Scientist: The target is rRNA small subunit methyltransferase H from Gammaproteobacteria, possibly a single domain of it.

Target sequence: MMENYKHTTVLLDEAVNGLNIRPDGIYIDGTFGRGGHSRLILSRLGAEGRLLAIDRDPQAIAVAQTIDDPRFSIVHGPFSQLAEYVGERNLTGKIDGILLESRRLFPAA

Starting minibinder: QLKLRKLLFVIIADGPPREVLEKMKEIIRALLAAFGVIIPNLNPLKESDAEESEQTVDIEGVTITIKSELDYDDGEIPYYVSNIEIEIPQ

In silico complex, binder last:
């Protein structure tokens, strides 16, 4: 087993545990990346749960297209437009948690 | 009577405590702006190098609670996992 996979799994679990996922809750992954956090969130949602992902990287959007799950959708755009994305979907006031990995928003200088 | 909007965030950030705080402030400003709330001065929020910390501030009627935990992967690179609650009066 590769050591990098083990470390990545621990970080994902810990971050997603902090959201206190409810099976019927509505969550946002503000930095989809390659979908690690999103897939873990989806694994904890029930049939009524929903996940909205956000990423500005078109490669992340391409990865998201491989997720065939009606509870999941993704927005191609910057996180700073969060209010627009939420409002367009009639989700204002209904989000139960948001996960962000700030390294993806603020690359190291 | 206040109607409160409670938002929960988990932020994973590494770096010196001051830089982590500035990243959190930028994210908090963006989130508040998404709900029509502008608070340009978040100076009451303080950095911490403790392994566990909690702070609650009230700025212009908005209550911000940050609970942070320093954590490690097996490679011993530390990072902060921060749970942020924001309560916005209506």
């Amino acid at each position: 087993m590769m050591e990098n996979y083990k470390h990545t799994t621990v970080l994902l679990d810990e971050a997603v545990n902090g959201l206190n996922i409810r099976p019927d809750g509505i969550y946002i992954d503000g930095t989809f990346g390659r979908g690690g956090h999103s897939r873990l969130i989806l694994s904890r949602l029930g049939a009524e749960g929903r996940l909205l992902a956000i990423d500005r990287d078109p490669q992340a959007i391409a990865v998201a297209q491989t997720i065939d799950d009606p509870r999941f959708s993704i927005v191609h755009g910057p996180f700073s437009q969060l209010a627009e994305y939420v409002g367009e979907r009639n989700l204002t006031g209904k989000i139960d948690g948001i996960l962000l990995e700030s390294r993806r928003l603020f690359p190291a200088a | 009577q206040l109607k409160l909007r409670k938002l929960l965030f988990v932020i994973i950030a590494d770096g010196p405590p001051r830089e982590v705080l500035e990243k959190m402030k930028e994210i908090i400003r963006a989130l508040l702006a998404a709900f029509g709330v502008i608070i340009p001065n978040l100076n009451p929020l303080k950095e911490s190098d403790a392994e566990e910390s909690e702070q609650t501030v009230d700025i212009e009627g908005v209550t911000i609670t940050i609970k942070s935990e320093l954590d490690y992967d097996d490679g011993e690179i530390p990072y902060y996992v921060s749970n942020i609650e924001i309560e916005i009066p209506q």

All structures and effects on binding here are computed, not measured.

The first candidate puts threonine in place of Arg5, in the binder's first strand, and leucine in place of loop residue Asp74. The originals only graze target Gly93 and His7, respectively. What happens?

Colleague: Predicted affinity is about the same, so the starting design remains the incumbent. The pose shifts, Thr5 has no steady partner and Leu74 still grazes target His7. Neither position seems to contribute much in this design.

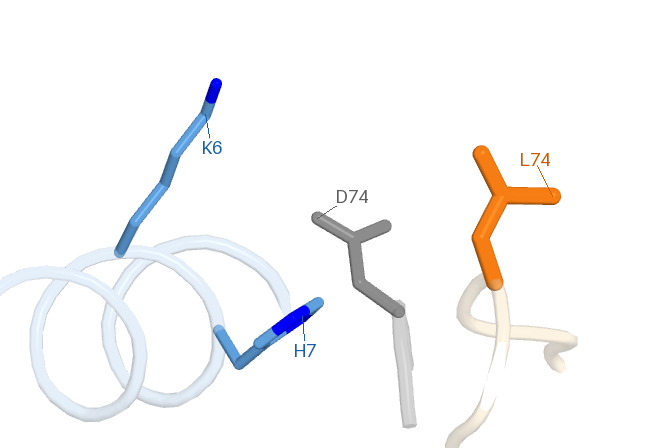
Leucine in place of Asp74 near target Lys6 and His7, with the old side chain gray, the new one orange and target residues blue. These views use one predicted model apiece and draw its polar contacts as dashes; the text goes by what most predictions agree on, which may be fewer bonds.

Scientist: What about glutamine in place of Phe9 in that strand, and arginine in place of Leu31 in the first helix? Both originals rest against target Ile98.

Colleague: Predicted affinity is far lower, and no reliable pose emerges. Polar groups probably suit this hydrophobic patch poorly, though either substitution could be responsible.

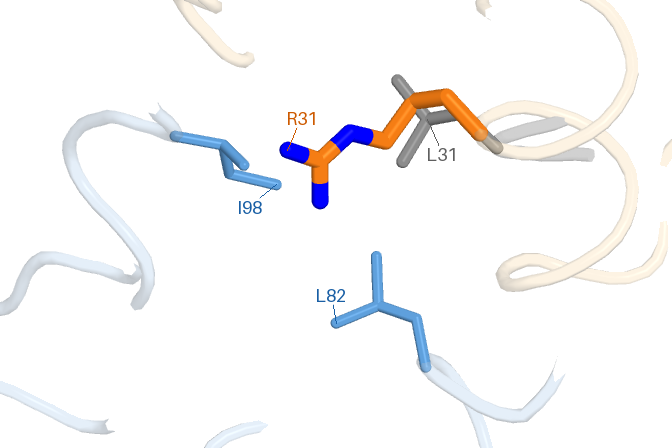
Arginine in place of Leu31, overlaid on the earlier pose, with target Leu82 and Ile98.

Scientist: Next come serine in place of Leu8, whose backbone pairs with target Ile98, and tyrosine in place of Ile27, a helix residue touching target Leu100 and Leu105.

Colleague: Predicted affinity hardly moves. Ser8 keeps the backbone hydrogen bond, which needs no particular side chain. Tyr27 meets target Phe79 and Leu100 and hydrogen-bonds to Ser102, perhaps offsetting the helix's lost contacts with target Phe106.

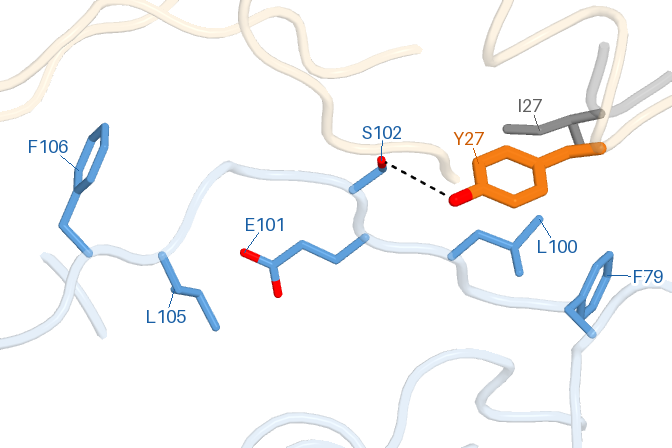
Tyrosine in place of Ile27, with target Phe79, Leu100, Ser102 and Leu105.

Scientist: And alanine in place of Phe9, with leucine in place of Ile11? Both are in the first strand, where Phe9 leans on target Ile98 and Ile11 skims target Leu100 and Ser102.

Colleague: Predicted affinity is far higher, and both substitutions enter the incumbent. Ala9 only brushes target Leu19 and Ile98, while binder Leu11 settles against target Leu100. Binder Leu8 gains a backbone bond to target Asp96, and binder Ile27 reaches target Ile98. Removing the bulky ring may let strand and helix seat closer, but the leucine could matter too.

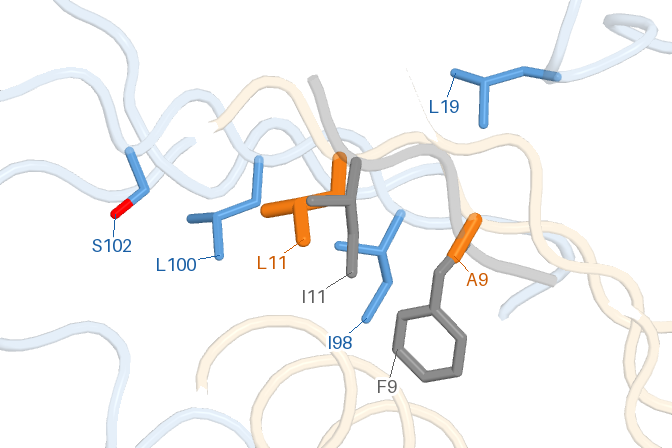
Alanine in place of Phe9 and leucine in place of Ile11, with target Leu19, Ile98, Leu100 and Ser102.

Scientist: From there, take tyrosine in place of Ala13, a strand residue grazing target Ser102 and Arg103, and phenylalanine in place of Leu31, which touches target Ile98.

Colleague: That gives much lower predicted affinity. Tyr13 meets target Ser102, and Phe31 meets target Ile95, Gly97 and Ile98, but the newly gained contacts of binder Leu8 and Ile27 disappear. The larger rings may prop the partners apart.

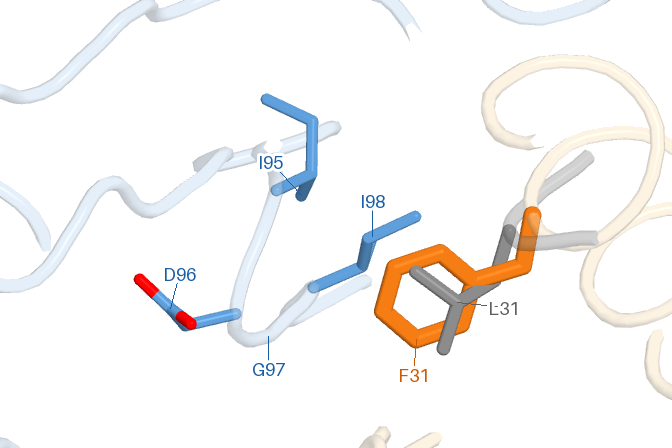
Phenylalanine in place of Leu31, with target Ile95 through Ile98.

Scientist: Binder Ile12 pairs its backbone with target Leu100 and Ser102 and touches Glu101 and Arg103, while binder Asp74 lies near the like-charged target Glu3. What of tyrosine in place of Ile12 and lysine in place of Asp74?

Colleague: Predicted affinity ends up far lower. Tyr12 keeps the pairing and contacts target Leu11, Ala15 and Glu101, while Lys74 reaches target His7 and Leu11. Yet contacts with target Asp96, Ile98 and Val86 are lost, suggesting poorer seating elsewhere.

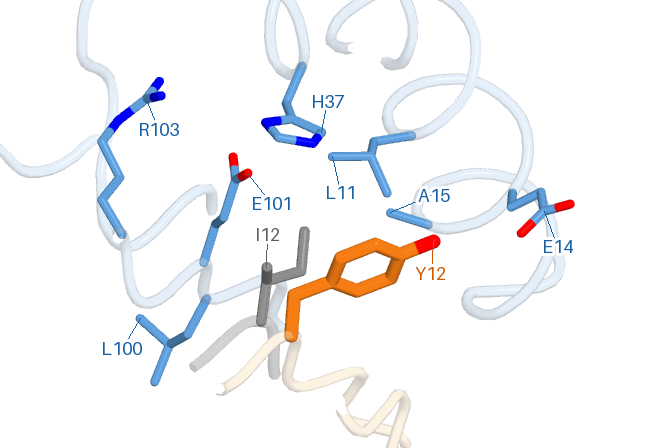
Tyrosine in place of Ile12, with target Leu11, Ala15, Glu101 and Arg103.

Scientist: Suppose asparagine goes in place of Ala13, beside target Ser102, and lysine in place of Glu26, a helix residue lying against target Phe79?

Colleague: It is far lower in predicted affinity. Asn13 hydrogen-bonds to target Ser102 and Lys26 meets target Phe106, but the pose shifts. Target Asp96 loses its salt bridge with binder Arg5 and its backbone bond with binder Leu8, which probably outweighs the gains.

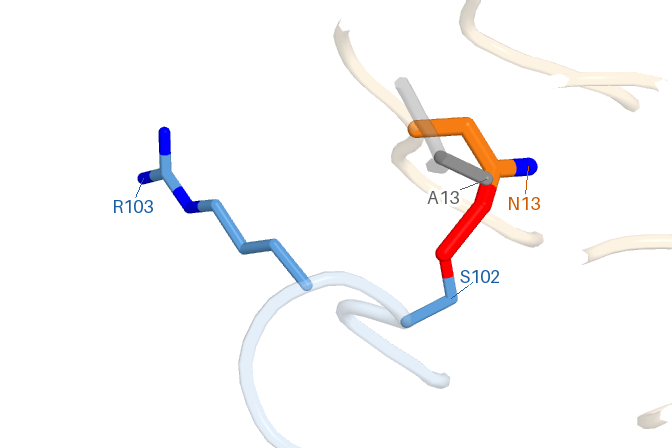
Asparagine in place of Ala13, with target Ser102 and Arg103.

Scientist: How about arginine in place of that lightly touching Ala13, with aspartate in place of Glu76, a loop residue without a steady target partner?

Colleague: Again predicted affinity is far lower. Arg13 merely skims target Ser102, Asp76 stays unengaged, and binder Lys23 loses its contact with that serine. These small changes do not explain so large a drop, though every candidate enlarging Ala13 fares badly.

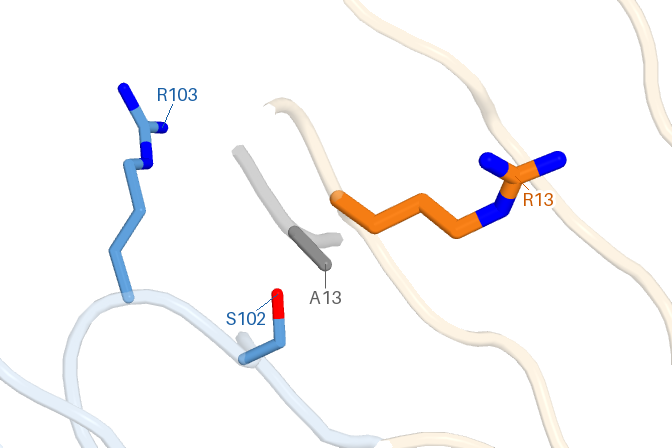
Arginine in place of Ala13, with target Ser102 and Arg103.

Scientist: Consider isoleucine in place of Leu8 and leucine in place of Ile27. Leu8 touches target Leu19 and Asn20 and pairs with Asp96 and Ile98; Ile27 sits against target Ile98 and Leu100.

Colleague: Predicted affinity is essentially unchanged, and the incumbent stays. Ile8 retains the pairing and target Leu19, while Leu27 keeps the old partners and adds target Phe79. Similar size and hydrophobicity likely preserve the fit.

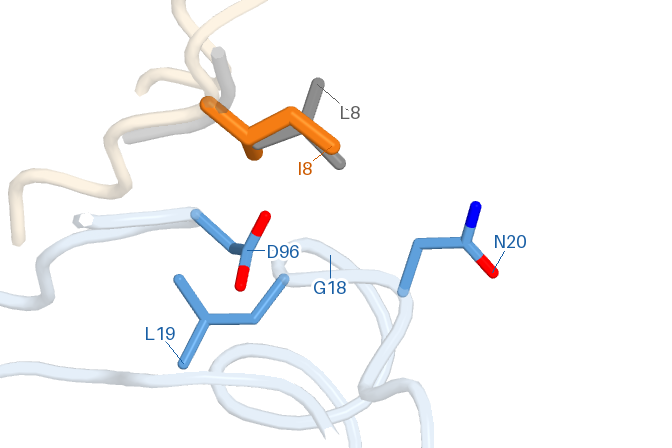
Isoleucine in place of Leu8, with target Gly18, Leu19, Asn20 and Asp96.

Scientist: In the binder's helix, Lys23 contacts target Ser102 and Ala30 contacts target Phe79. What follows from threonine in place of Lys23 and phenylalanine in place of Ala30?

Colleague: Much lower predicted affinity. Thr23 only brushes target Phe106, Phe30 lies on target Ser80, and the shifted binder loses its links to target Asp96. The ring may need more room than this close approach allows.

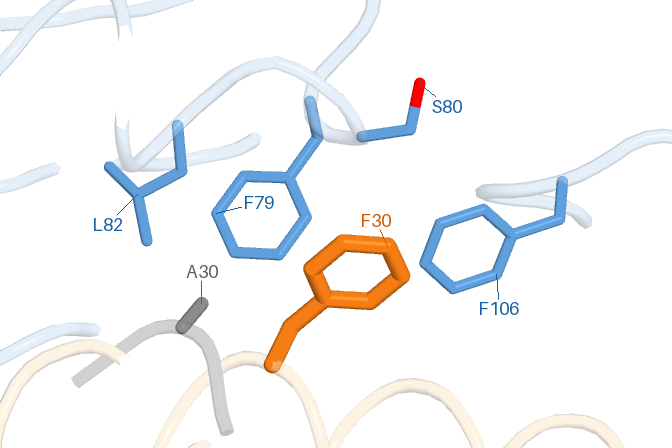
Phenylalanine in place of Ala30, with target Phe79, Ser80, Leu82 and Phe106.

Scientist: And glutamine in place of Glu26 with proline in place of Ala30, where both originals touch target Phe79?

Colleague: Predicted affinity comes out far lower. Gln26 moves to target Phe106 and Pro30 meets target Phe79 and Ser80, while the pose shifts and the links to target Asp96 break. Proline lacks a backbone amide hydrogen and may distort the helix.

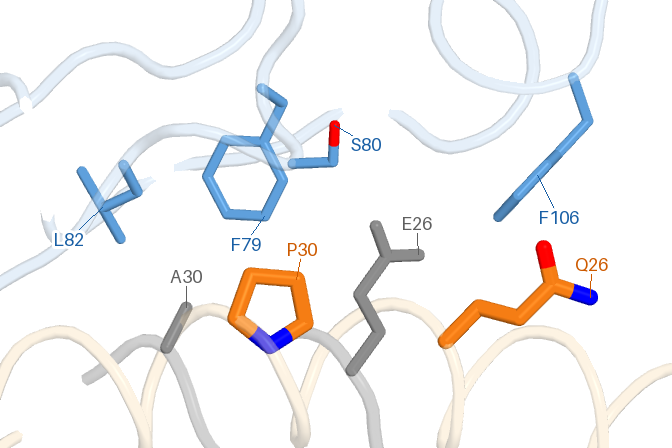
Proline in place of Ala30 and glutamine in place of Glu26, with target Phe79, Ser80, Leu82 and Phe106.

Scientist: Now asparagine in place of Arg5 and lysine in place of Val10. Arg5 bonds to target Gly93 and Asp96. Val10, on the same strand, nestles among target Ala15, Gly18, Leu19 and Leu99 and pairs with Ile98 and Leu100.

Colleague: Predicted affinity is far lower, and the binder cannot be placed with confidence. Burying a charge in valine's hydrophobic niche is probably costly, and asparagine cannot form arginine's salt bridge.

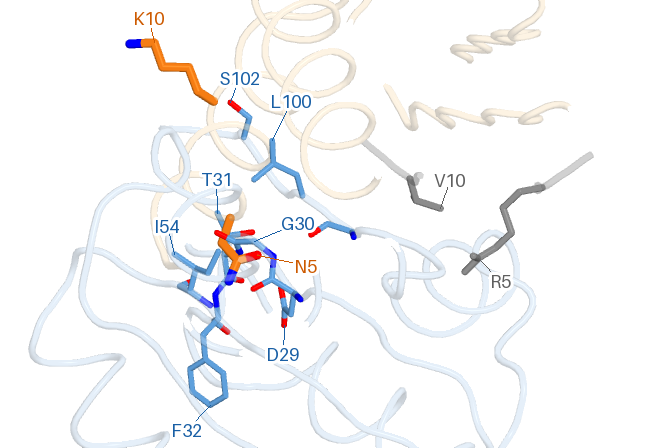
Lysine in place of Val10 and asparagine in place of Arg5, overlaid on the earlier pose, with target residues including Leu99, Leu100 and Ser102.

Scientist: Back at the two helix residues touching target Phe79, how do leucine in place of Glu26 and isoleucine in place of Ala30 fare?

Colleague: Predicted affinity is lower. Leu26 finds no lasting partner, while Ile30 spreads over target Phe79, Ser80 and Leu82. Binder Arg5 loses its salt bridge and binder Lys23 leaves target Ser102, so the added bulk may disturb the wider fit.

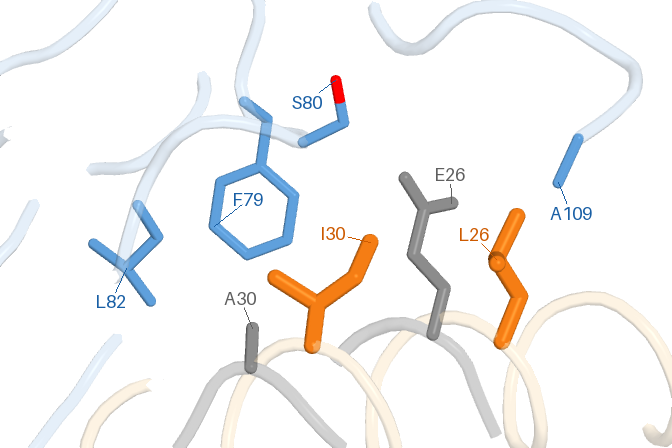
Isoleucine in place of Ala30 and leucine in place of Glu26, with target Phe79, Ser80 and Leu82.

Scientist: What if tyrosine goes in place of Arg5, the partner of target Asp96, and glutamate in place of Tyr79, a fourth-strand residue against target Leu11 and Arg103?

Colleague: This candidate has far lower predicted affinity. Glu79 forms a salt bridge with target Arg103 but leaves target Leu11, and Tyr5 only grazes target Gly93. The new charge pair apparently cannot make up for the lost bridge and aromatic packing.

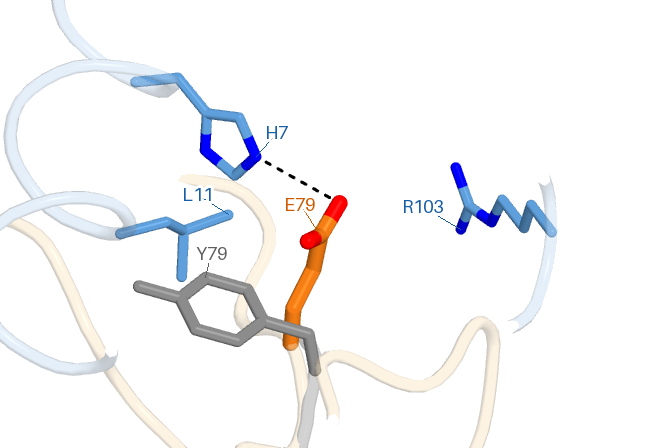
Glutamate in place of Tyr79, with the old binder overlaid on the new pose beside target His7, Leu11 and Arg103.

Scientist: Then methionine in place of Arg5 and arginine in place of Ala30, whose respective partners include target Asp96 and Phe79?

Colleague: Predicted affinity is much lower. The pose shifts, Met5 makes no stable contact, and Arg30 hydrogen-bonds to the backbone of target Leu105. Losing the charge at one site and crowding the other could both contribute.

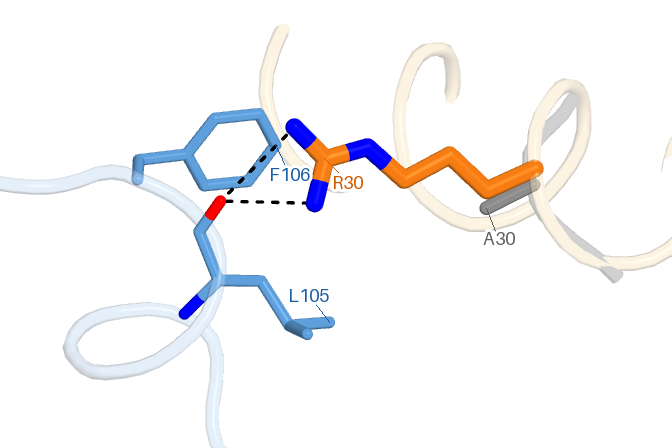
Arginine in place of Ala30, with the old binder overlaid on the new pose beside target Leu105 and Phe106.

Scientist: Helix residue Ala34 touches target Val86 and shares a backbone bond with target Gly93. What about glutamine in place of Ala34, plus isoleucine in place of Tyr79, the neighbor of target Leu11 and Arg103?

Colleague: The pair gives far lower predicted affinity. Gln34 lies against target Leu82 and Ala83 instead, and Ile79 keeps only target Leu11. The first strand also loses contacts with target Leu19, Asp96 and Leu100, suggesting that the disturbance spreads.

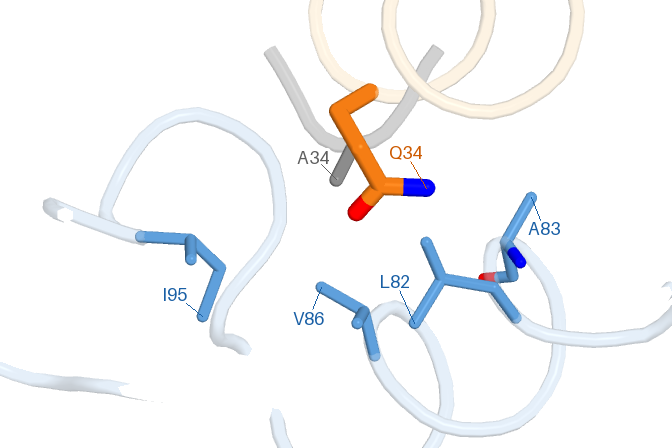
Glutamine in place of Ala34, with target Leu82, Ala83, Val86 and Ile95.

Scientist: And proline in place of Asp14, a loop residue against target Arg103, with isoleucine in place of Ala34, beside target Val86?

Colleague: Predicted affinity is far lower here too. Pro14 still touches target Arg103, but Ile34 moves to target Leu82, and binder Arg5 loses its salt bridge. Position 34 may have room only for a small residue, though proline could also strain the loop.

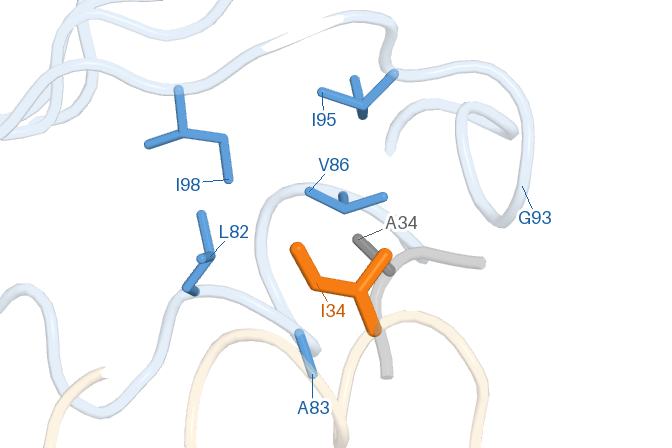
Isoleucine in place of Ala34, with target Leu82, Val86, Gly93 and Ile95.

Scientist: Take asparagine in place of Phe35, a helix residue resting on target Gly93, and arginine in place of Asp71, a third-strand residue near the like-charged target Glu14.

Colleague: Predicted affinity is higher, and both substitutions join the incumbent. Asn35 hydrogen-bonds to the backbone of target Lys94 and Ile95, and Arg71 forms a salt bridge with target Glu14. Binder Lys23 also gains a hydrogen bond to target Ser102. An amide likely suits that loop's backbone, and the charge reversal turns repulsion into attraction, but their shares cannot be separated.

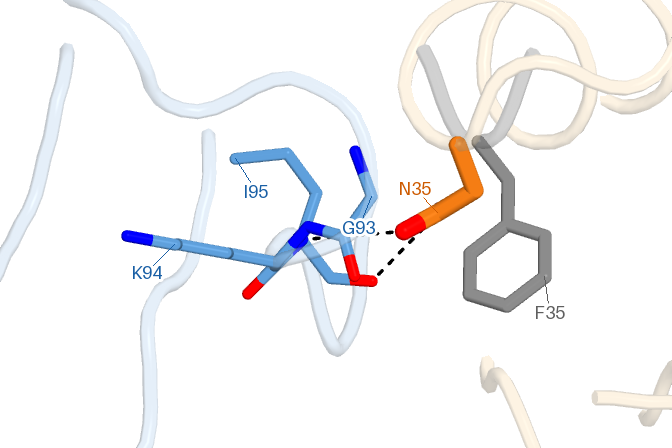
Asparagine in place of Phe35, with target Gly93, Lys94 and Ile95.

Scientist: What about serine in place of Lys23, which bonds to target Ser102, and proline in place of Ala33, a helix residue skimming target Ala83 and Thr92?

Colleague: That leaves predicted affinity lower. Ser23 only grazes target Leu100, Pro33 brushes target Thr92 and Gly93, and binder Glu26, Ala30 and Ala34 lose packing contacts. Serine is probably too short to reach lysine's partner, and proline may bend the helix.

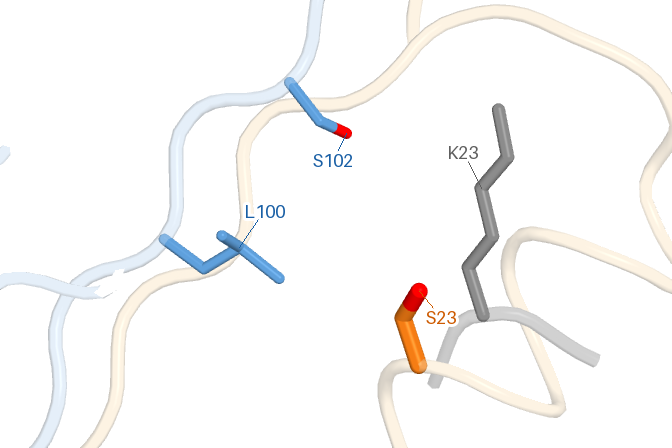
Serine in place of Lys23, with target Leu100 and Ser102.

Scientist: Which design comes out best overall?

Colleague: The incumbent with alanine in place of Phe9, leucine in place of Ile11, asparagine in place of Phe35 and arginine in place of Asp71. Its predicted affinity is far higher than the starting design's, and its interface is modelled with confidence.

Final sequence: QLKLRKLLAVLIADGPPREVLEKMKEIIRALLAANGVIIPNLNPLKESDAEESEQTVDIEGVTITIKSELRYDDGEIPYYVSNIEIEIPQ

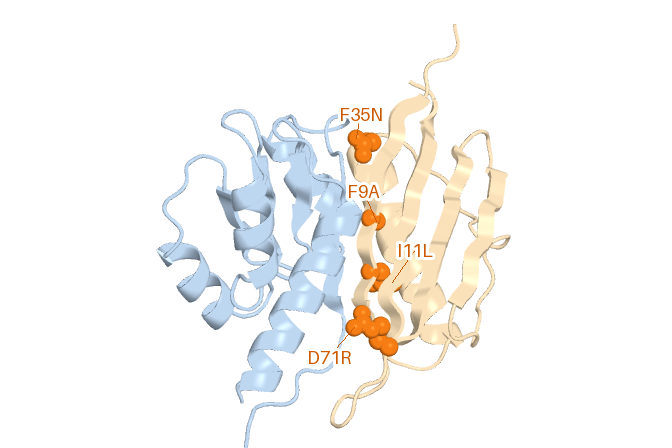
The final complex, with the target pale blue, the binder pale orange and side chains that differ from the start as orange spheres.

Scientist: So what does this target want from a binder?

Colleague: The predictions favor a strand whose positions 8, 10 and 12 pair with the target backbone from Asp96 to Ser102. Along that binder strand, they favor aliphatic side chains at 10, 11 and 12, alanine at 9 and 13, and arginine at 5 for target Asp96.

On the binder's helix, they favor lysine at 23 for target Ser102, hydrophobic residues at 27 and 31 over target Ile98, alanine at 30 and 34, and asparagine at 35 for the target's loop backbone. Elsewhere, binder Arg71 complements target Glu14, and binder Tyr79 covers target Leu11 and Arg103. Binder positions 8 and 27 tolerate some variation.

They disfavor charges at binder positions 10 and 31, larger residues at 13, 30 and 34, and proline in the helix. Because the substitutions come in pairs, each preference is an inference, but extra local contacts repeatedly fail to raise predicted affinity when the links to target Asp96 are lost.